The surface in question is built from two helices with a strand and a loop beside them. The target is the thiamin/hydroxymethyl pyrimidine-binding YkoF putative domain-containing protein from Koleobacter methoxysyntrophicus, possibly just one domain of it. Its first helix offers Asn20, Leu23 and Ser24, then ends near Asp27 and Thr28. The loop Ala29 to Val31 leads into a strand carrying Ser33, Glu34 and Thr35. A second helix presents Lys51, Lys55, Lys62 and Arg63. The site is therefore mixed: a small greasy spot at Leu23, an acidic point at Asp27, and a strongly basic helix.

The binder is an antibody Fv. Everything said here about binding rests on computed structures and computed rankings, not on measurements. Residues are numbered sequentially along each chain.

Target sequence: MSCQLAFYPLETKNINDAVNQVLSIIDTAPVQSETTPLNTLIFGELENIVKLLEKIASVMDKRGIKFAMQVSLSNHCGCKG

Starting binder, VH then VL: VH: EVQLVESGGGLVQPGGSLRLSCAASGFTSSSYSIHWVRQAPGKGLEWVGWIYLSYGDTDYADSVKGRFTISADTSKNTAYLQMNSLRAEDTAVYYCARLKEDEDYWGQGTLVTVSS VL: DIQMTQSPSSLSASVGDRVTITCRASQDISDDLAWYQQKPGKAPKLLIYSADKLLSGVPSRFSGSGSGTDFTLTISSLQPEDFATYYCQQYDDLPWTFGQGTKVEIK

Structure prediction before any mutation:
């Protein structure tokens, strides 16, 4: 299963802290990932990807960080060719 | 397999500087993080900081913020810990580590001693 | 920053004993808690993640429980190789933090 994630903090103050928290969550999760300036590509079991997305949202909400997040899921991964 | 090797430890005077290196190998992606964790003699573990290698994003423990800088050379798969304004309480074995929920990789550690 | 407090700081036990170590977070960390084992002169080794999930290859006598702020590591029947120092660590929020450690010694 592959996932394309774009994360948008909606407040300009502390934007690096929000991005660092999200990167830490993705990097720590039991998935494979590659981060670009525009998005993060995530590969792994669907259960782990869904748990990861829930965790990102939950952590941002608990910290009072306003955000938007775009998610695309696919069962086709061309990157592993 | 993932391997991490620290280097650059040694004896330094208070107020001095030292740079540690963490050479990484066996990773399949350039999008991964390295953590620095230290342990003073006879004491517990303390998280020092973190870098997301390909992006250079960093964060630090309050005890070292402003004095330590983590950087990376992604072409060499190497992270660095630049330690400035060193104090006696910075004396510790310094580990670099790759820490995920379900797996961990640690280097052997390198000793930094800050003493007159 | 999230403070992690372990209890006890040390304990003495015999082979076969049941050992319980607790860890308290200064704020809700959900289940984002790891337990590490460290033997003298060696790097730490991860035992448990997500509060209660054993790493592959970790003996089943180790178990973890808790969520939110209160967490427990249990060794159901202590073995000679289990005499070590144990650390909890939160990975809910940066900066990451460890508990101060619990040294498990032979009685």
């Amino acid at each position: 299963m592959s996932c394309q994630l774009a994360f948008y903090p909606l407040e300009t103050k502390n934007i690096n802290d929000a991005v660092n928290q999200v990167l830490s969550i993705i990097d720590t999760a039991p998935v494979q990932s590659e981060t670009t300036p525009l998005n993060t590509l995530i590969f792994g079991e669907l259960e782990n990807i869904v748990k990861l997305l829930e965790k990102i949202a939950s952590v941002m909400d608990k910290r009072g960080i306003k955000f938007a997040m775009q998610v695309s899921l696919s069962n086709h991964c061309g990157c592993k060719g | 397999e993932v391997q991490l090797v620290e280097s650059g430890g040694g004896l330094v005077q208070p107020g001095g500087s030292l740079r540690l290196s963490c050479a990484a190998s066996g990773f399949t992606s350039s999008s991964y993080s390295i953590h620095w964790v230290r342990q003073a003699p006879g004491k517990g573990l303390e998280w020092v900081g973190w870098i997301y290698l390909s992006y250079g994003d960093t964060d630090y423990a309050d005890s070292v913020k402003g004095r330590f800088t983590i950087s990376a050379d992604t072409s060499k798969n190497t992270a660095y810990l630049q330690m400035n304004s060193l104090r006696a309480e910075d004396t510790a074995v310094y580990y670099c580590a790759r820490l995920k929920e379900d797996e961990d990789y640690w280097g052997q550690g390198t000793l930094v001693t800050v003493s007159s | 920053d999230i403070q992690m407090t372990q209890s006890p700081s040390s304990l003495s036990a015999s082979v076969g004993d049941r050992v319980t170590i607790t860890c308290r977070a200064s704020q809700d960390i959900s289940d984002d808690l790891a337990w590490y084992q460290q033997k003298p002169g060696k790097a730490p080794k991860l035992l448990i993640y997500s509060a209660d999930k054993l790493l592959s290859g970790v003996p089943s006598r180790f178990s973890g429980s808790g969520s939110g702020t209160d967490f427990t590591l249990t060794i159901s029947s202590l073995q000679p190789e289990d005499f070590a120092t144990y650390y909890c660590q939160q990975y809910d929020d940066l900066p990451w933090t460890f508990g101060q450690g619990t040294k498990v010694e032979i009685k």

In the starting model, VH covers the first helix and the strand. Trp50 packs on Asn20, Leu23 and Ser24, while Tyr52 reaches Leu23, Asp27 and Thr35. Ser33 and Arg98 both engage Asp27. VL faces the basic helix, with Asp32 pairing with Lys55 and Asp92 and Asp93 with the Lys62/Arg63 end.

## Design 1: VH S31D and Y55L, VL D92Y

If I had to sum up S31D, Y55L and D92Y together in a word, it'd be better, as predicted, and this design becomes the current lead. VH Tyr55 barely met the target, whereas Leu55 packs on Leu23. VL Asp92 gives up its salt bridges to Lys62 and Arg63, but Tyr92 hydrogen-bonds to Ser58 and lies against Val59 and Lys62. VH Asp31 makes only loose contacts where Ser31 had a hydrogen bond to the Thr35 backbone. A plausible reason for the gain is the added nonpolar contact at Leu23 and Val59, though the three substitutions can't be separated here.

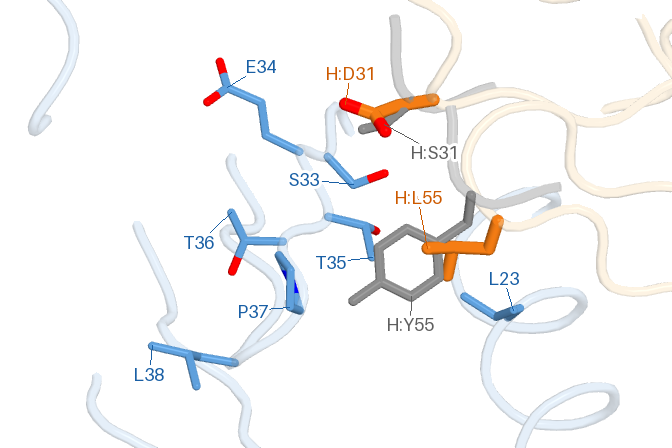
Close-up of VH S31D and Y55L near target Leu23, Glu34 and Thr35, with the old side chains gray, the new ones orange and the target's residues blue. In every panel, a dashed line is a polar contact in that particular model; the discussion ignores those that don't recur across predictions.

## Design 2: VH W50T

Here's what W50T does to this binder: it lowers predicted affinity, and by a large margin, so the current lead stands. Trp50 spreads over Asn20, Leu23 and Ser24 on the first helix; Thr50 keeps no steady contact with the target. Nearby, the Tyr52 hydrogen bond to Thr35 and the Asp57 packing on Leu23 also disappear. The likely reason is size: threonine is too small to replace the broad aromatic surface of tryptophan.

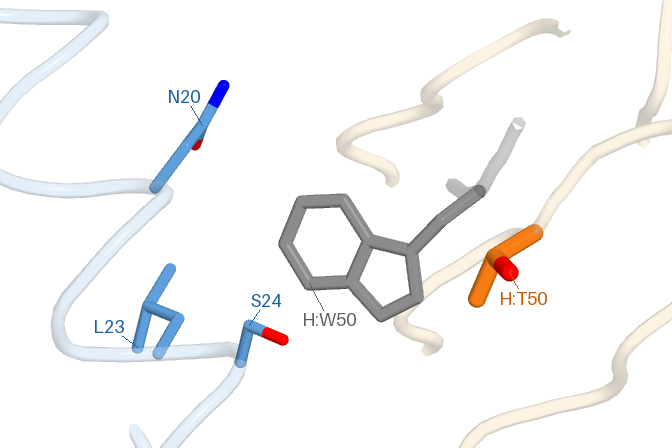
Close-up of VH W50T beside target Asn20, Leu23 and Ser24.

## Design 3: VH S33D, VL Y92I

Comment attached to S33D with Y92I: predicted to hurt binding badly. The lead is unchanged. VH Ser33 hydrogen-bonds to the target's Asp27 through both backbone and side chain. Asp33 instead sets a second negative charge near that aspartate, and repulsion there is a reasonable suspect. On VL, Ile92 still packs on Val59 but loses Tyr92's hydrogen bond to Ser58 and its contact with Lys62. The pair was tested together, so the share of each remains open.

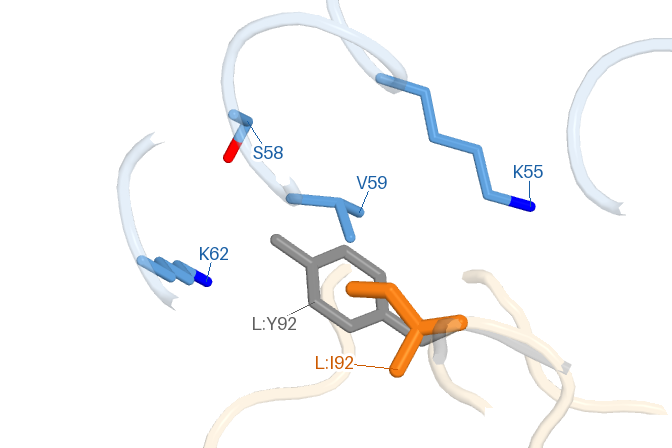
Close-up of VL Y92I near target Lys55, Ser58, Val59 and Lys62.

## Design 4: VH L99I and E101D, VL W96A

The binder is altered by L99I, E101D and W96A, and its predicted grip on the target is thereby greatly loosened. The current lead carries on. In that lead, VH Glu101 pairs backbone to backbone with Thr28 and packs on Thr28 and Pro30, VL Trp96 also packs on Thr28, and VH Leu99 hardly meets the target. With all three replaced, the model no longer places these residues reliably, so there are no new contacts to compare. Losing the bulk of Trp96 may contribute, but this design can't assign the blame.

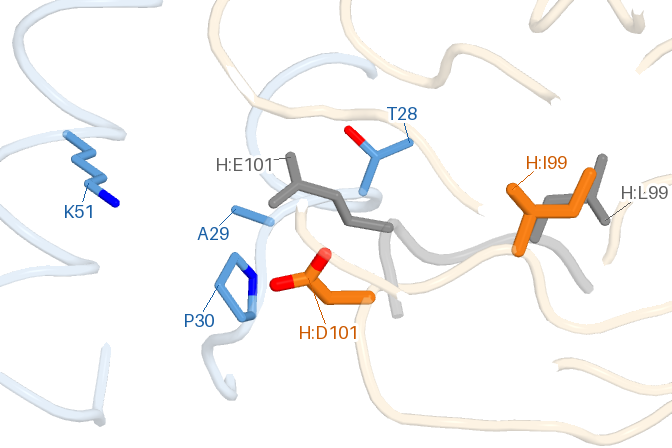
Close-up of VH L99I and E101D near target Thr28, Ala29, Pro30 and Lys51.

## Design 5: VH D57N, VL Y91F

Bearing the D57N and Y91F substitutions, the binder is predicted to bind the target more strongly, and it takes over as the current lead. VH Asp57 only packed on Leu23; Asn57 keeps that contact and adds a hydrogen bond to Asn20. VL residue 91 holds Lys55 through its backbone, and does so equally as tyrosine or phenylalanine. The new polar contact at Asn20 is the most visible candidate for the gain, but the contacts can't rule out a share for Phe91.

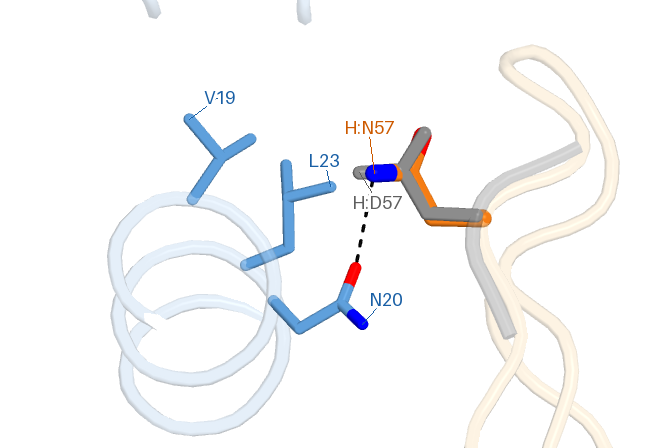
Close-up of VH D57N near target Val19, Asn20 and Leu23.

## Design 6: VH T58V

Variant T58V is annotated as affinity-preserving, again by prediction, and the current lead is kept. Thr58 hydrogen-bonds to the target's Asn20 through its backbone, and Val58 makes the same bond. Since the side chain takes no part in that contact, trading a hydroxyl for a methyl plausibly costs little.

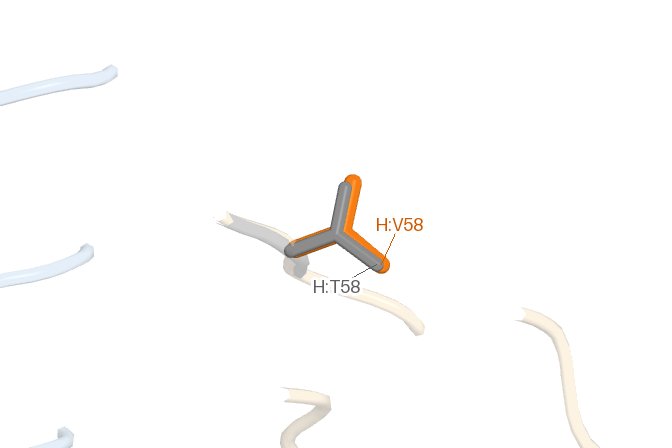
Close-up of VH T58V, with no target residue close enough to be drawn.

## Design 7: VH W50T and K100N

If I had to sum up W50T plus K100N in a word, it'd be worse, and the predicted drop is large. The lead stays put. Thr50 again finds no steady contact in place of Trp50's packing on Asn20, Leu23 and Ser24. VH Lys100, whose side chain hydrogen-bonds to the backbones of Asp27, Ala29 and Val31, becomes an asparagine that only grazes Asp27. Tyr52 shifts as well, losing Asp27 and Thr35 for Ser24. W50T alone was already very costly, so the loss of the tryptophan probably explains much of this; what K100N adds is unclear.

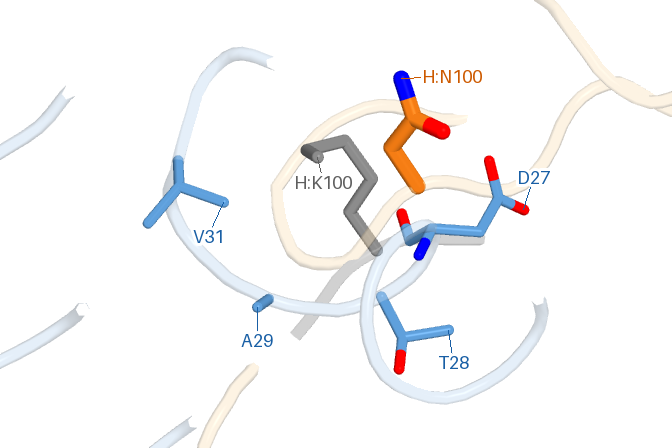
Close-up of VH K100N near target Asp27, Thr28, Ala29 and Val31.

## Design 8: VH D31S, VL D32L and L94S

Here's what D31S, D32L and L94S do to this binder as a set: they keep predicted affinity about unchanged, so the current lead remains. VH Ser31 still packs on Glu34 but drops Asp31's hydrogen bond to the Thr35 backbone. VL Leu32 packs on Lys55 without Asp32's salt bridge. VL Ser94 trades Leu94's packing on Asn20 and Ser24 for a side-chain hydrogen bond to Gln21. Elsewhere, VH Glu101 gains a salt bridge with Lys55, which may offset the charge pair lost at position 32.

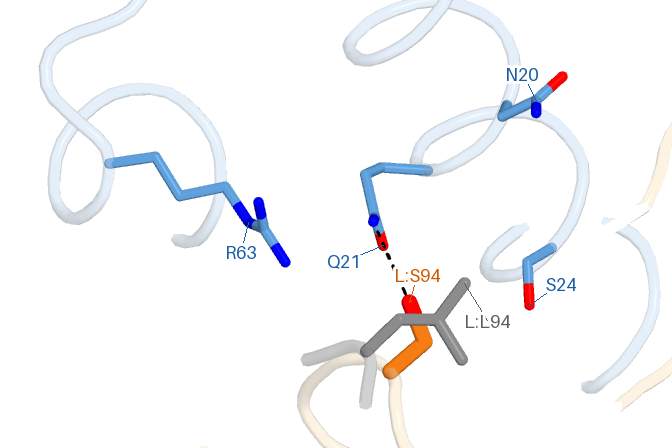
Close-up of VL L94S near target Asn20, Gln21, Ser24 and Arg63.

## Design 9: VH S33D, VL D32S and F91Y

Comment attached to S33D, D32S and F91Y: together they seem to hurt binding, according to the prediction, and the lead is not replaced. VH Asp33 keeps the backbone hydrogen bond to Asp27 but loses the side-chain one, again putting like charges together. VL Ser32 swaps a salt bridge with Lys55 for a hydrogen bond. Tyr91 holds Lys55 as Phe91 did and also packs on Thr28. The crowding of negative charge at Asp27 is the likeliest problem, though the design doesn't isolate it.

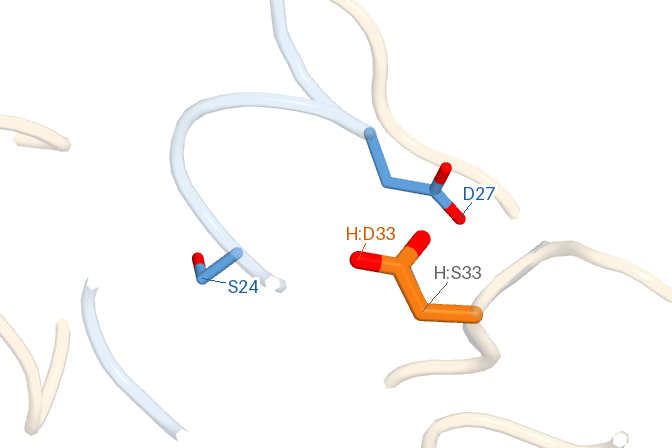
Close-up of VH S33D near target Ser24 and Asp27.

## Design 10: VH D31T and K100G, VL D32M

The binder is altered by D31T, K100G and D32M. Its grip on the target is thereby much loosened in the prediction, and the current lead holds. VH Thr31 has no steady contact, where Asp31 packed on Glu34 and bonded to the Thr35 backbone. Gly100 has no side chain with which to make Lys100's hydrogen bonds to the loop. VL Met32 still packs on Lys55, minus the salt bridge. VL also loses its Asp31 pairing with Lys51. Removing the lysine is a sensible suspect, but three substitutions moved at once.

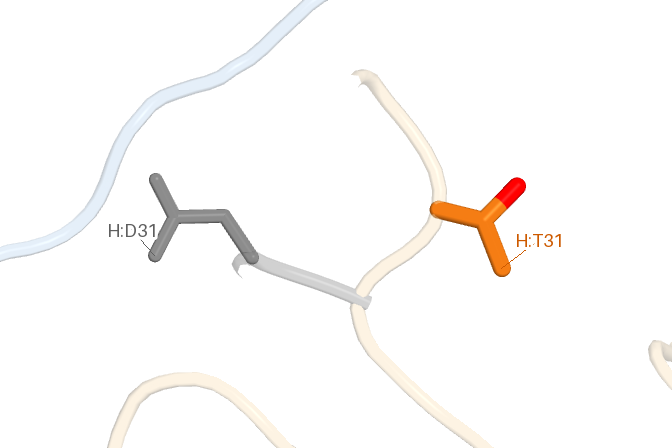
Close-up of VH D31T, with the old binder laid onto the new pose and no target residue close enough to be drawn.

## Design 11: VH L55F

Bearing the L55F substitution, the binder is predicted to bind the target with practically unchanged strength, and the current lead stays. Leu55 packs on Leu23 and Thr35. Phe55 leaves Leu23 and settles on Thr35 and Thr36. Both side chains are hydrophobic and both find a surface to cover, which would explain the even result.

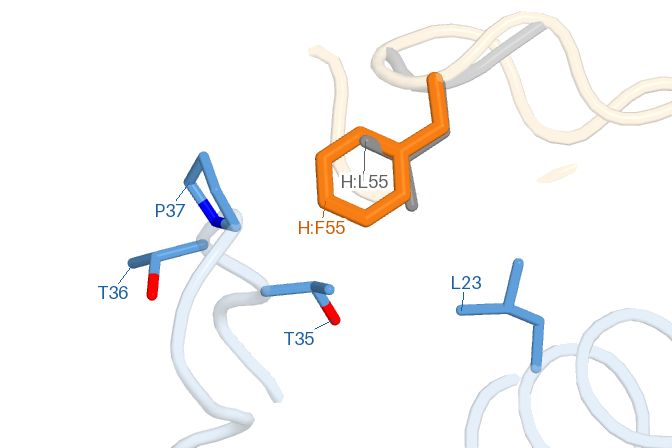
Close-up of VH L55F near target Leu23, Thr35, Thr36 and Pro37.

## Design 12: VH Y52I, VL S50D and Y92L

Variant Y52I/S50D/Y92L is annotated as affinity-lowering, by prediction, and the current lead is retained. VH Ile52 still packs on Leu23 but gives up Tyr52's contacts with Asp27 and Thr35, including a hydrogen bond to Thr35. VL Leu92 packs on Lys55 and Val59 without Tyr92's hydrogen bond to Ser58. VL Asp50 does gain a salt bridge with Lys51. That new charge pair apparently doesn't make up for the other changes, perhaps because two tyrosines that combine packing with polar contact are gone.

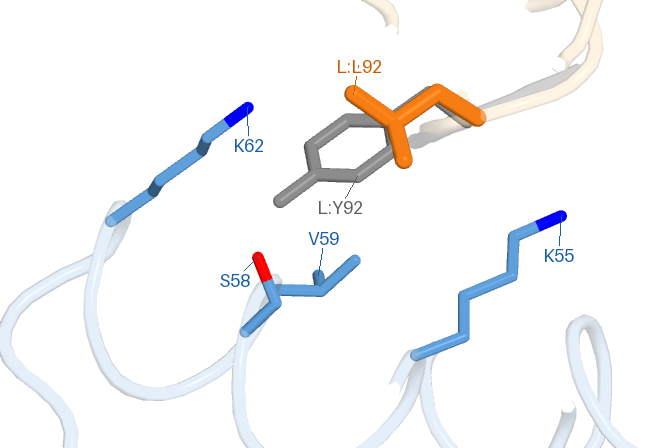
Close-up of VL Y92L near target Lys55, Ser58, Val59 and Lys62.

## Design 13: VL D93E

If I had to sum up D93E in a word, it'd be better, on the prediction, and this design becomes the current lead. Asp93 forms a salt bridge with Arg63 and a hydrogen bond to Gln21. Glu93 drops Gln21 and pairs with both Lys62 and Arg63. VL Gln27 also comes onto Lys62, while the Asp28 backbone bond to that lysine is lost. The longer acidic side chain probably suits this doubly basic corner, and here the substitution stands alone, so the gain belongs to it.

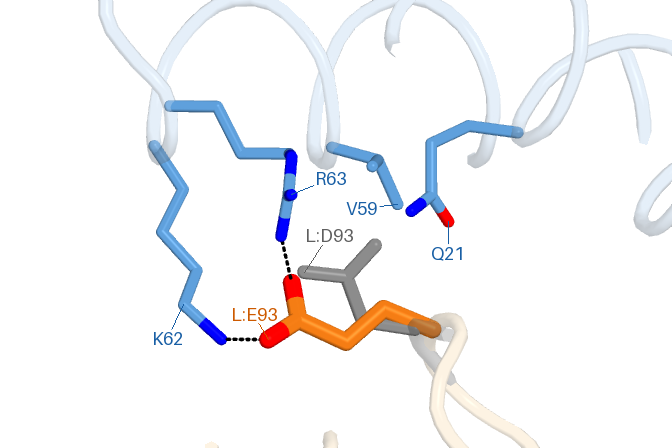
Close-up of VL D93E near target Gln21, Val59, Lys62 and Arg63.

## Design 14: VH T58L

Here's what T58L does to this binder: it leaves predicted affinity about where it was, and the lead doesn't change. Leu58 makes the same backbone hydrogen bond to Asn20 as Thr58. VL Leu94 loses its packing on Asn20, and VH Lys100 picks up packing on Thr28. As with valine, the side chain seems incidental to the contact at this position.

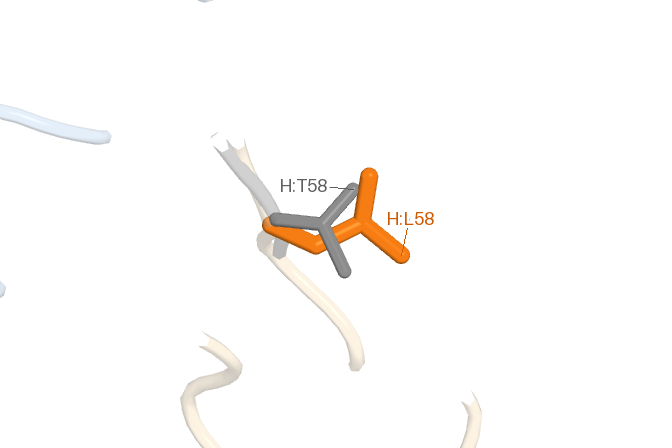
Close-up of VH T58L, with no target residue close enough to be drawn.

## Design 15: VH L99I

Comment attached to L99I: seems not to matter for binding, as far as the prediction goes, so the current lead stands. Leucine and isoleucine alike only skim Thr28. VH Glu101 loses its salt bridge with Lys51 but gains packing on Ala29. Two similar hydrophobic side chains at a spot with little contact would be expected to score alike. This also makes L99I an unlikely main cause of the loss in design 4, leaving E101D and W96A as the stronger suspects there.

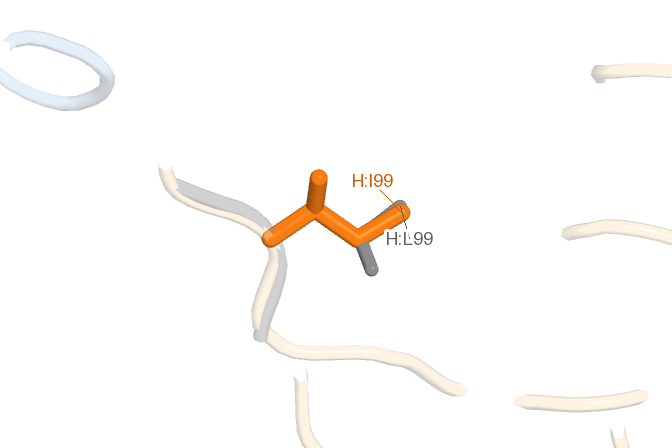
Close-up of VH L99I, with no target residue close enough to be drawn.

## The overall best

The best design is the one that arrived with D93E. Relative to the start it carries S31D, Y55L and D57N in VH and Y91F, D92Y and D93E in VL, and it is predicted to bind far better than the starting binder.

Final binder, VH then VL: VH: EVQLVESGGGLVQPGGSLRLSCAASGFTSSDYSIHWVRQAPGKGLEWVGWIYLSLGNTDYADSVKGRFTISADTSKNTAYLQMNSLRAEDTAVYYCARLKEDEDYWGQGTLVTVSS VL: DIQMTQSPSSLSASVGDRVTITCRASQDISDDLAWYQQKPGKAPKLLIYSADKLLSGVPSRFSGSGSGTDFTLTISSLQPEDFATYYCQQFYELPWTFGQGTKVEIK

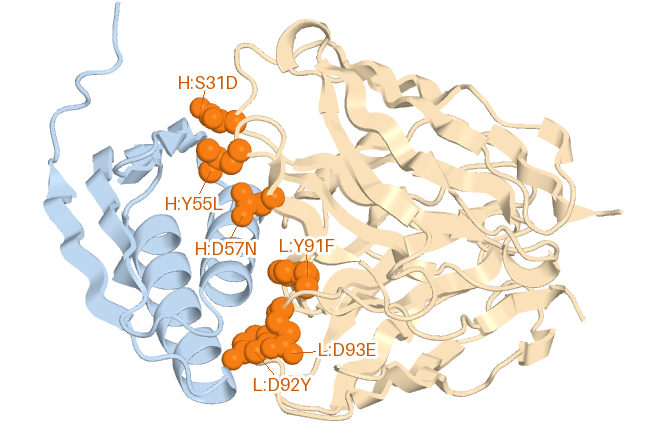
The whole final complex, with the target pale blue, the binder pale orange and the side chains that differ from the start shown as orange spheres.

## What this target wants from a binder

On the first helix, the predictions favor a broad aromatic at VH 50; threonine there is costly even on its own. VH 55 wants a hydrophobic side chain, with leucine and phenylalanine about equal. Asparagine at VH 57 looks favorable beside Asn20, though it arrived together with Y91F. VH 58 works through its backbone and tolerates threonine, valine or leucine.

Around Asp27, the predictions favor a small polar serine at VH 33 and the positive charge of Arg98. Aspartate at 33 appeared in two losing designs, never alone, and is best avoided. Lys100 seems worth keeping for its reach to the loop backbone, although both of its replacements came with other changes. The same caution applies to Tyr52, Glu101 and VL Trp96.

Against the basic helix, VL 93 should be acidic, and glutamate is predicted to beat aspartate. Tyrosine at VL 92 fits Ser58, Val59 and Lys62; isoleucine and leucine appeared only in weaker designs, always in company. Acidity at VL 32 looks less critical, since leucine was tolerated in one combination, while serine and methionine sat in losing ones. VH 31 is similarly unsettled: serine passed in a neutral set and threonine in a poor one. In short, the predictions favor aromatic and hydrophobic cover over Leu23, no added negative charge at Asp27, and well-placed acids facing Lys62 and Arg63.